# Fitting a nanobody to a HEPN domain protein

A helical protein surface poses a mixed chemical problem. Its hydrophobic side chains are worth burying, but they lie among charged and polar groups that need new partners when water is pushed away. Here a nanobody faces such a surface on a HEPN domain-containing protein from Thermococci.

The target sequence, which may be one domain of the protein: MEEEMLRKINEYIESGDEYFKEGDYRLAFRSYLEAMYSISVYLIYRDLGMLLPPSGALGMVKIRYPDIYEVVEKYLPYETRITSVDEAVVKSIREDLIKVYKENI

The starting nanobody: QVQLVESGGGLVQPGGRLRLSCAASGFVFEVADMQWYRQSPGTERELVAAIDGGGSSTDYGDSVKGRFTISRDNAKTTVYLEMNSLKPEDTATYYCSAALKRGEYWGRGTQVTVSS

Backbone model:
Amino acid sequence: MEEEMLRKINEYIESGDEYFKEGDYRLAFRSYLEAMYSISVYLIYRDLGMLLPPSGALGMVKIRYPDIYEVVEKYLPYETRITSVDEAVVKSIREDLIKVYKENI
Amino acid sequence: QVQLVESGGGLVQPGGRLRLSCAASGFVFEVADMQWYRQSPGTERELVAAIDGGGSSTDYGDSVKGRFTISRDNAKTTVYLEMNSLKPEDTATYYCSAALKRGEYWGRGTQVTVSS
């Protein structure tokens, strides 16, 4: 279970990197945001033993890992404003994602 | 799965040079500190060189300072060890390792033999 969750995180990051190289910034952004959700699910499972869907895991992350929640919350508005996603936004979410990954994975 | 695969070892004369490579997969390479260790039969494994995830900070064992250079290429997910002015005492199995928050991972090693 944990190895599958870790594989999913890595796959989203790799997909995001590939889309970024291709100039598909909206797809890159979505992949990185999915990686954030997958990290949230993993951390709640690892530390609290709870297997939650992304929305439930994110609710628990707000309480248990407020620093991570702040990062995710920063990018949530772009889900409904995907036309506002450009190269700069994608670089920003990737940088934040890599920091979260390094500090927790 | 974290995988580390060393290559580039071999037999070389004293004073010679070799370049070791370690190809990495199964993790976000740029976040991991990478290291080279070596071990001769009957000895403890010793640190040869280390490089941080960003590539800006390096460290070396005293016996290799000035002769060996560690570097990394994050685009190729590969870490290197340039070995110059090789001596018989450099003969060992060389191991690549990756340090992640989850733990430390090791390759199977590549043999370097320095002999006339």

All structures and binding outcomes here come from a structure prediction model, and none is measured. Each step alters the template, meaning the best design so far. Numbering runs sequentially along each chain rather than following an antibody scheme, and CDR1, CDR2 and CDR3 are the nanobody's variable loops.

## 1. F27Q

Problem: What happens when F27Q replaces an aromatic ring in CDR1 with a polar amide?

Solution: Predicted affinity falls sharply. The binder's F27 only grazes target N10 and Y101, yet with glutamine the model cannot place the nanobody confidently. Such light contacts do not explain the loss, so the ring may instead support the loop's shape. F27 stays.

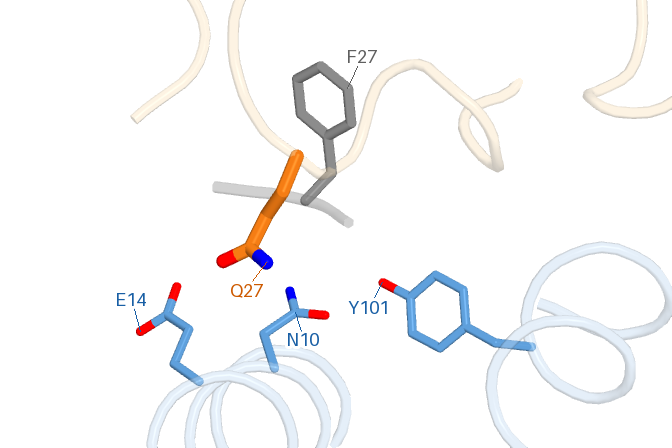
F27Q near target N10, E14 and Y101, with the old side chain gray, the new one orange and target residues blue. These views use one predicted model apiece and draw its polar contacts as dashes; the text counts only contacts that most of the models share.

## 2. F27I

Problem: How does F27I, a branched hydrocarbon at the same position, fare?

Solution: It is predicted to weaken binding, and the template keeps F27. The pose is again uncertain, though the penalty is smaller than with glutamine. Hydrophobic character may supply part of what the ring provides, with size or shape supplying the rest.

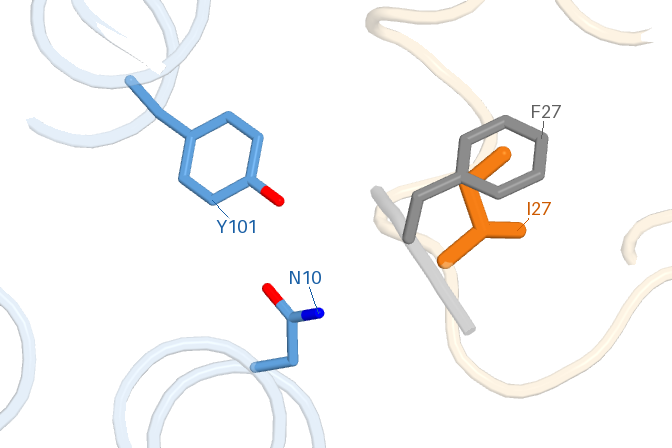
F27I beside target N10 and Y101.

## 3. E30G

Problem: What follows when E30G removes an acidic side chain from CDR1?

Solution: Predicted affinity is far lower, so E30 remains. The binder's glutamate forms a salt bridge with target R94, which glycine cannot make, and the variant has no reliable pose. Extra backbone flexibility may add to the cost.

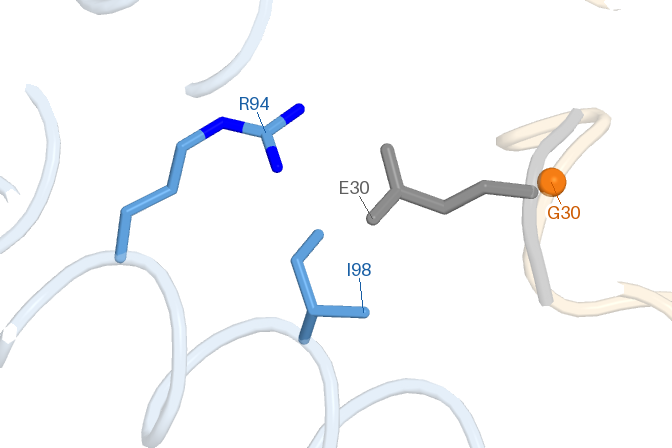
E30G with target R94 and I98.

## 4. G26Q

Problem: Does adding a side chain to CDR1 with G26Q make a difference?

Solution: Predicted affinity is about the same, and the template retains G26. Both residues hydrogen bond to target N10 through the binder's backbone. That bond needs no side chain, which probably explains the tolerance.

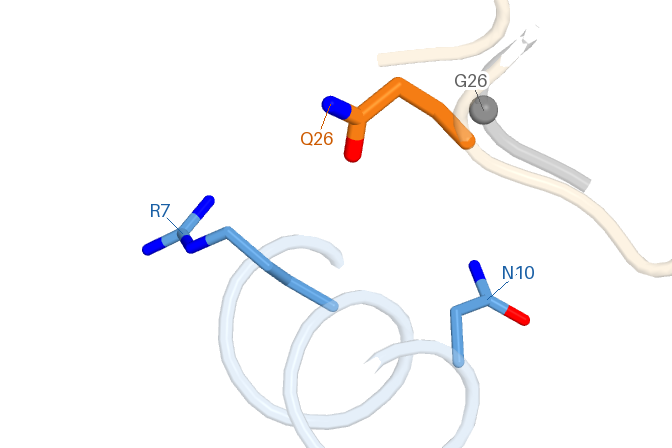
G26Q near target R7 and N10.

## 5. E30D

Problem: What does E30D do by keeping the negative charge on a shorter side chain?

Solution: This change is predicted to weaken binding greatly and is dropped. Where the binder's E30 pairs with target R94, aspartate leaves the docking unresolved. It is one methylene shorter, which suggests that reach and geometry matter along with charge.

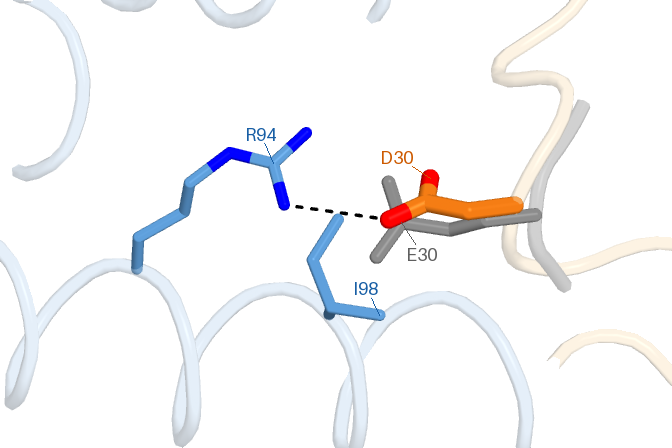
E30D alongside target R94 and I98.

## 6. E30K

Problem: How does the design respond to reversing that charge with E30K?

Solution: Predicted affinity drops steeply, and E30 is kept. Lysine would bring a positive charge toward target R94 in place of a salt bridge, and no dependable complex emerges. Repulsion may contribute, but losing a well-placed carboxylate is the explanation that fits glycine, aspartate and lysine alike.

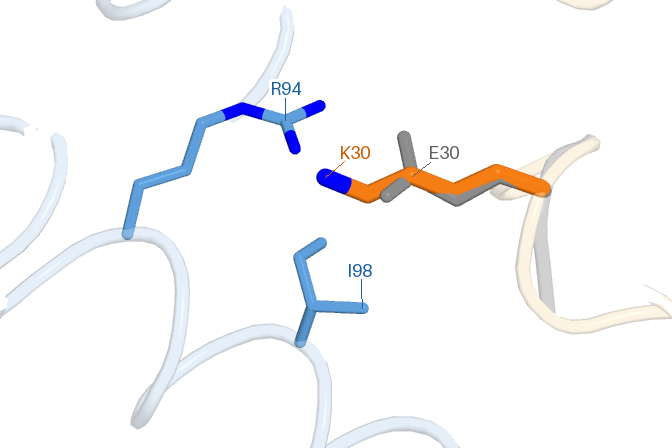
E30K laid onto the template's pose, with target R94 and I98.

## 7. K101I

Problem: In CDR3, what comes of trading a long, charged side chain for a branched hydrocarbon with K101I?

Solution: Binding is predicted to be much weaker, so lysine stays. The binder's K101 rests against target N104 and I105, while the isoleucine variant cannot be placed with confidence. A flexible chain with a polar tip may suit the target's C-terminal end better than bulk near the backbone.

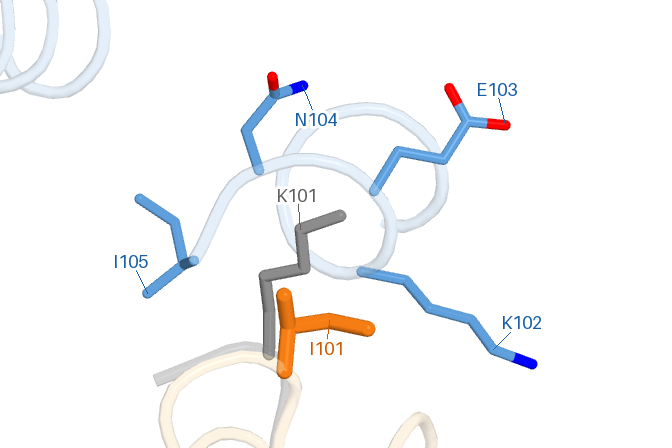
K101I overlaid on the template's pose, near target K102, E103, N104 and I105.

## 8. F27D

Problem: What is the effect of F27D, which puts a small acid into CDR1?

Solution: Predicted affinity falls a long way, and the template is unchanged. The ring's light touch on target N10 and Y101 gives way to an uncertain pose. As with glutamine, a polar group seems a poor substitute for hydrophobic bulk.

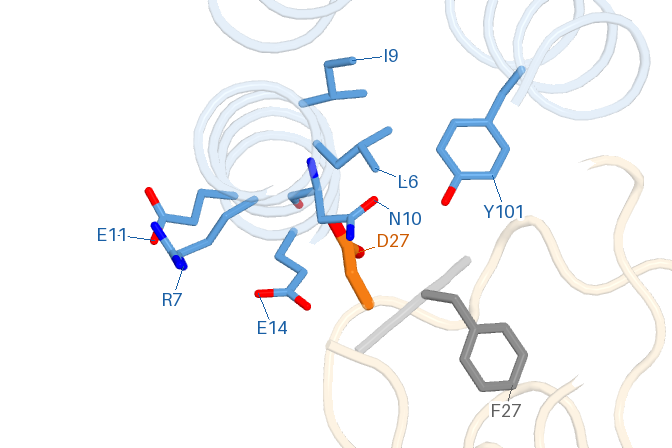
F27D laid onto the template's pose, with target residues including N10, E11, E14 and Y101.

## 9. V28I

Problem: What does one extra carbon in CDR1, through V28I, do?

Solution: Predicted affinity rises, and this variant becomes the template. The binder's V28 nestles against target I13 and Y101, with a backbone hydrogen bond to that tyrosine. Isoleucine keeps all of this and also reaches target N10, so fuller packing is a plausible source of the gain.

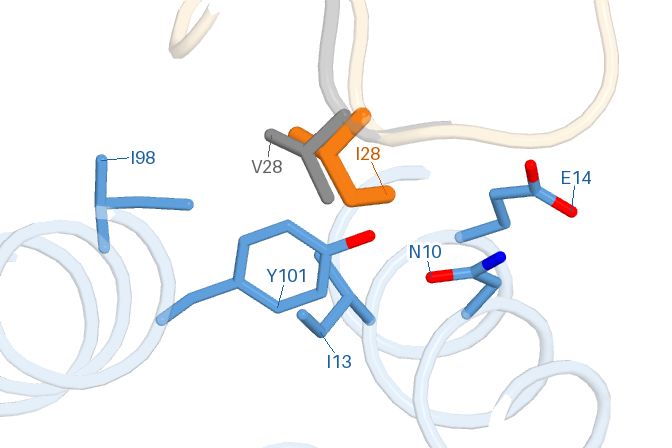
V28I among target N10, I13, E14, I98 and Y101.

## 10. R102Y and G103N

Problem: What happens when R102Y and G103N together put an aromatic ring and an amide into CDR3?

Solution: The pair is predicted to strengthen binding, and both changes are carried forward. The binder's R102 lies against target L6 and I105. Y102 instead meets target R46, N104 and I105, preserving the backbone-to-backbone hydrogen bond with I105. The binder's G103 has no steady contact, whereas N103 hydrogen bonds to the backbone of target I105 through both its backbone and its side chain.

Other contacts shift too. Binder I28 trades target N10 for I98, and binder L100 gains target I105. Binder E30 stops packing against target I98, as does binder K101 against target N104. A better hold on the target's last residue may explain the gain, but neither change can be credited alone.

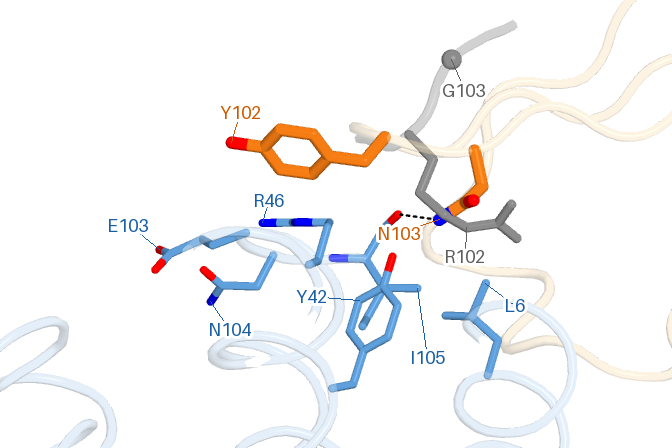
R102Y and G103N with target L6, Y42, R46, E103, N104 and I105.

## 11. I28E and K101R

Problem: How do I28E, an acid in CDR1, and K101R, a swap of basic residues in CDR3, fare together?

Solution: Predicted affinity is much lower, and neither change is kept. In the template, binder I28 sits against target I13, I98 and Y101, and binder K101 against target E103. The variant has no trustworthy pose. Placing a charge on a hydrophobic patch is a likely cost, although the arginine's effect cannot be separated out.

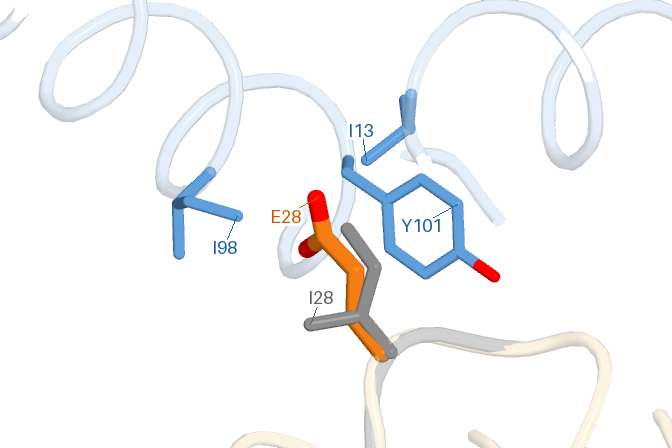
I28E superimposed on the template's pose, with target I13, I98 and Y101.

## 12. N103Y

Problem: What results when N103Y exchanges the small CDR3 amide for a large ring?

Solution: The model predicts far weaker binding, so N103 stays. Tyrosine contacts target L6 and I105 and hydrogen bonds to target Y42, but gives up asparagine's bonds to the I105 backbone. In CDR1, binder I28 also loses its contact with target I98 and its backbone bond to target Y101. The new contacts apparently cannot repay these losses.

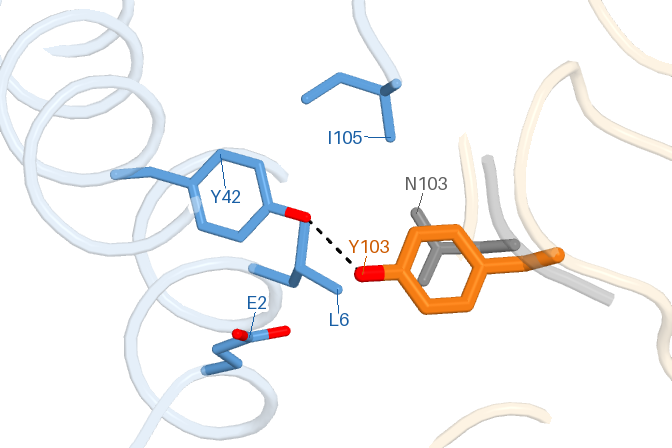
N103Y near target E2, L6, Y42 and I105.

## 13. L100R

Problem: How does CDR3 respond when L100R replaces a hydrocarbon with a positive charge?

Solution: Predicted affinity falls heavily, and leucine is retained. The binder's L100 covers target Y101 and I105, whereas the arginine variant finds no convincing placement. Its longer, charged side chain is probably hard to bury against these largely nonpolar partners.

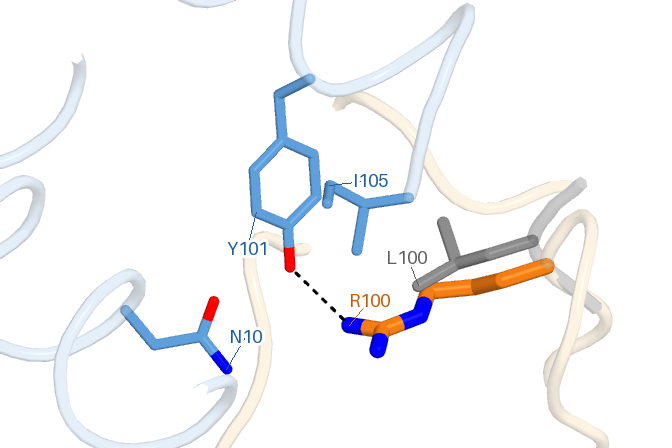
L100R beside target N10, Y101 and I105.

## 14. N103K

Problem: What does N103K, a long basic side chain in place of the CDR3 amide, bring?

Solution: It is predicted to weaken binding severely and is set aside. Lysine only brushes target E3, L6, Y42 and I105, and the hydrogen bonds to the I105 backbone disappear. Binder I28 suffers the same losses as in step 12. Two very different replacements thus suggest that a compact amide here helps keep both loops seated.

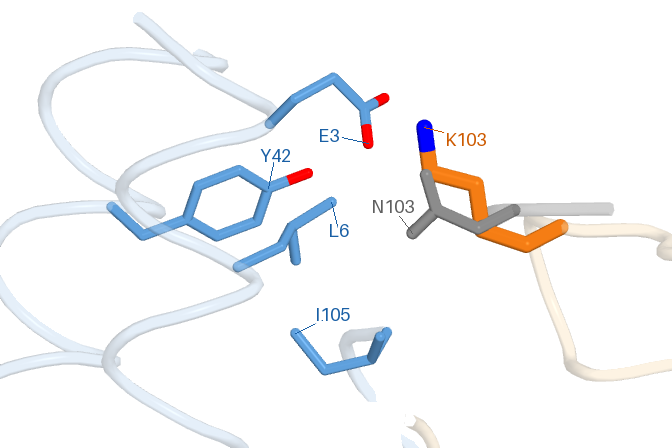
N103K with target E3, L6, Y42 and I105.

## 15. I28V

Problem: With CDR3 now altered, what happens when I28V restores the original CDR1 residue?

Solution: Predicted affinity is higher, and V28 enters the template. Both side chains touch target I13, I98 and Y101, and the backbone bond to Y101 persists, so these contacts do not explain the gain. Isoleucine's extra contact with target N10 vanishes in step 10, and the altered CDR3 may seat the nanobody in a way that suits the smaller residue.

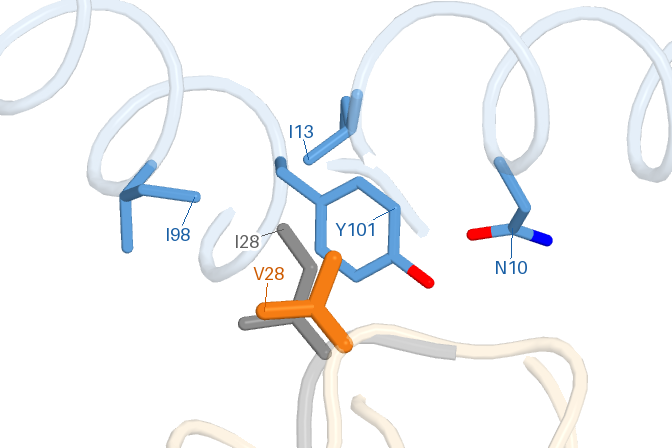
I28V among target N10, I13, I98 and Y101.

## 16. G54D

Problem: Does adding an acid to CDR2 with G54D matter?

Solution: Predicted affinity holds roughly steady, and G54 stays. Neither residue makes lasting contact with the target, so the added charge probably remains in water.

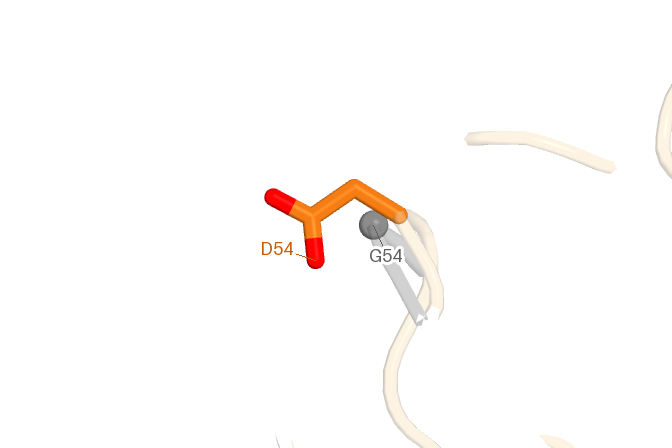
G54D, with no target residue close enough to draw.

## 17. F27E

Problem: How does F27E, a longer acid than aspartate, fare in CDR1?

Solution: Predicted affinity is far lower, and F27 remains. The ring's faint contacts with target N10 and Y101 again give way to an unreliable pose. Every polar replacement costs more than isoleucine does, consistent with a hydrophobic, structural role for this position.

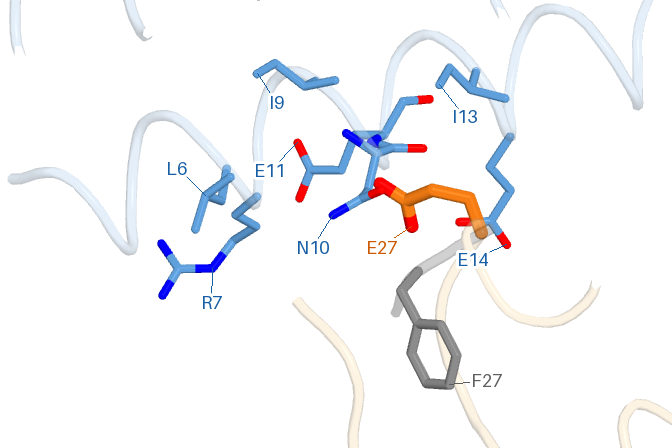
F27E laid onto the template's pose, with target residues including N10, E11, I13 and E14.

## What this target wants

The best design is the template from step 15, with far higher predicted affinity than the start and a confidently modelled interface. It differs from the start only by R102Y and G103N.

Its sequence: QVQLVESGGGLVQPGGRLRLSCAASGFVFEVADMQWYRQSPGTERELVAAIDGGGSSTDYGDSVKGRFTISRDNAKTTVYLEMNSLKPEDTATYYCSAALKYNEYWGRGTQVTVSS

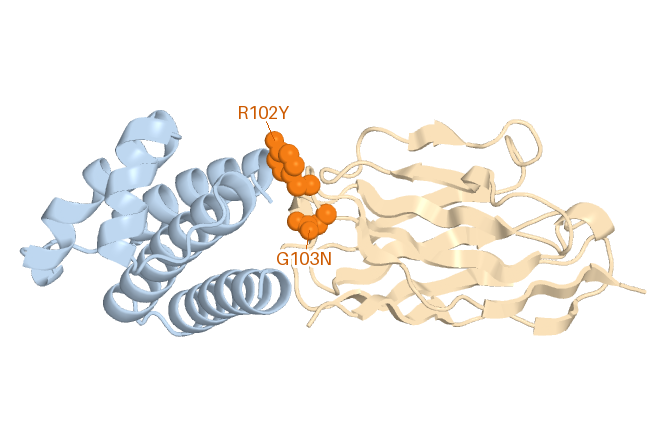
The final complex, with the target pale blue, the binder pale orange and the side chains changed by R102Y and G103N as orange spheres.

In CDR1, the predictions favor a small hydrophobic residue at position 28 against target I13, I98 and Y101, with valine preferred alongside the final CDR3. They also favor glutamate at 30 to pair with target R94, and phenylalanine at 27 despite its slight contact. Binder V31 rests on target Y101 and K102, while the backbone at binder position 26 bonds to target N10.

In CDR3, they favor a close hold on the target's C-terminal end. Hydrophobic L100 covers target Y101 and I105, and the binder's K101 now forms a salt bridge with target E103. Aromatic Y102 lies against target N104 and I105, and both it and the compact N103 hydrogen bond to the I105 backbone.

The predictions argue against polar residues at binder position 27, shortening or reversing the acid at 30, arginine at 100, isoleucine at 101 and bulky residues at 103. An acid at 28 is suspect too, though it is tested only alongside another change.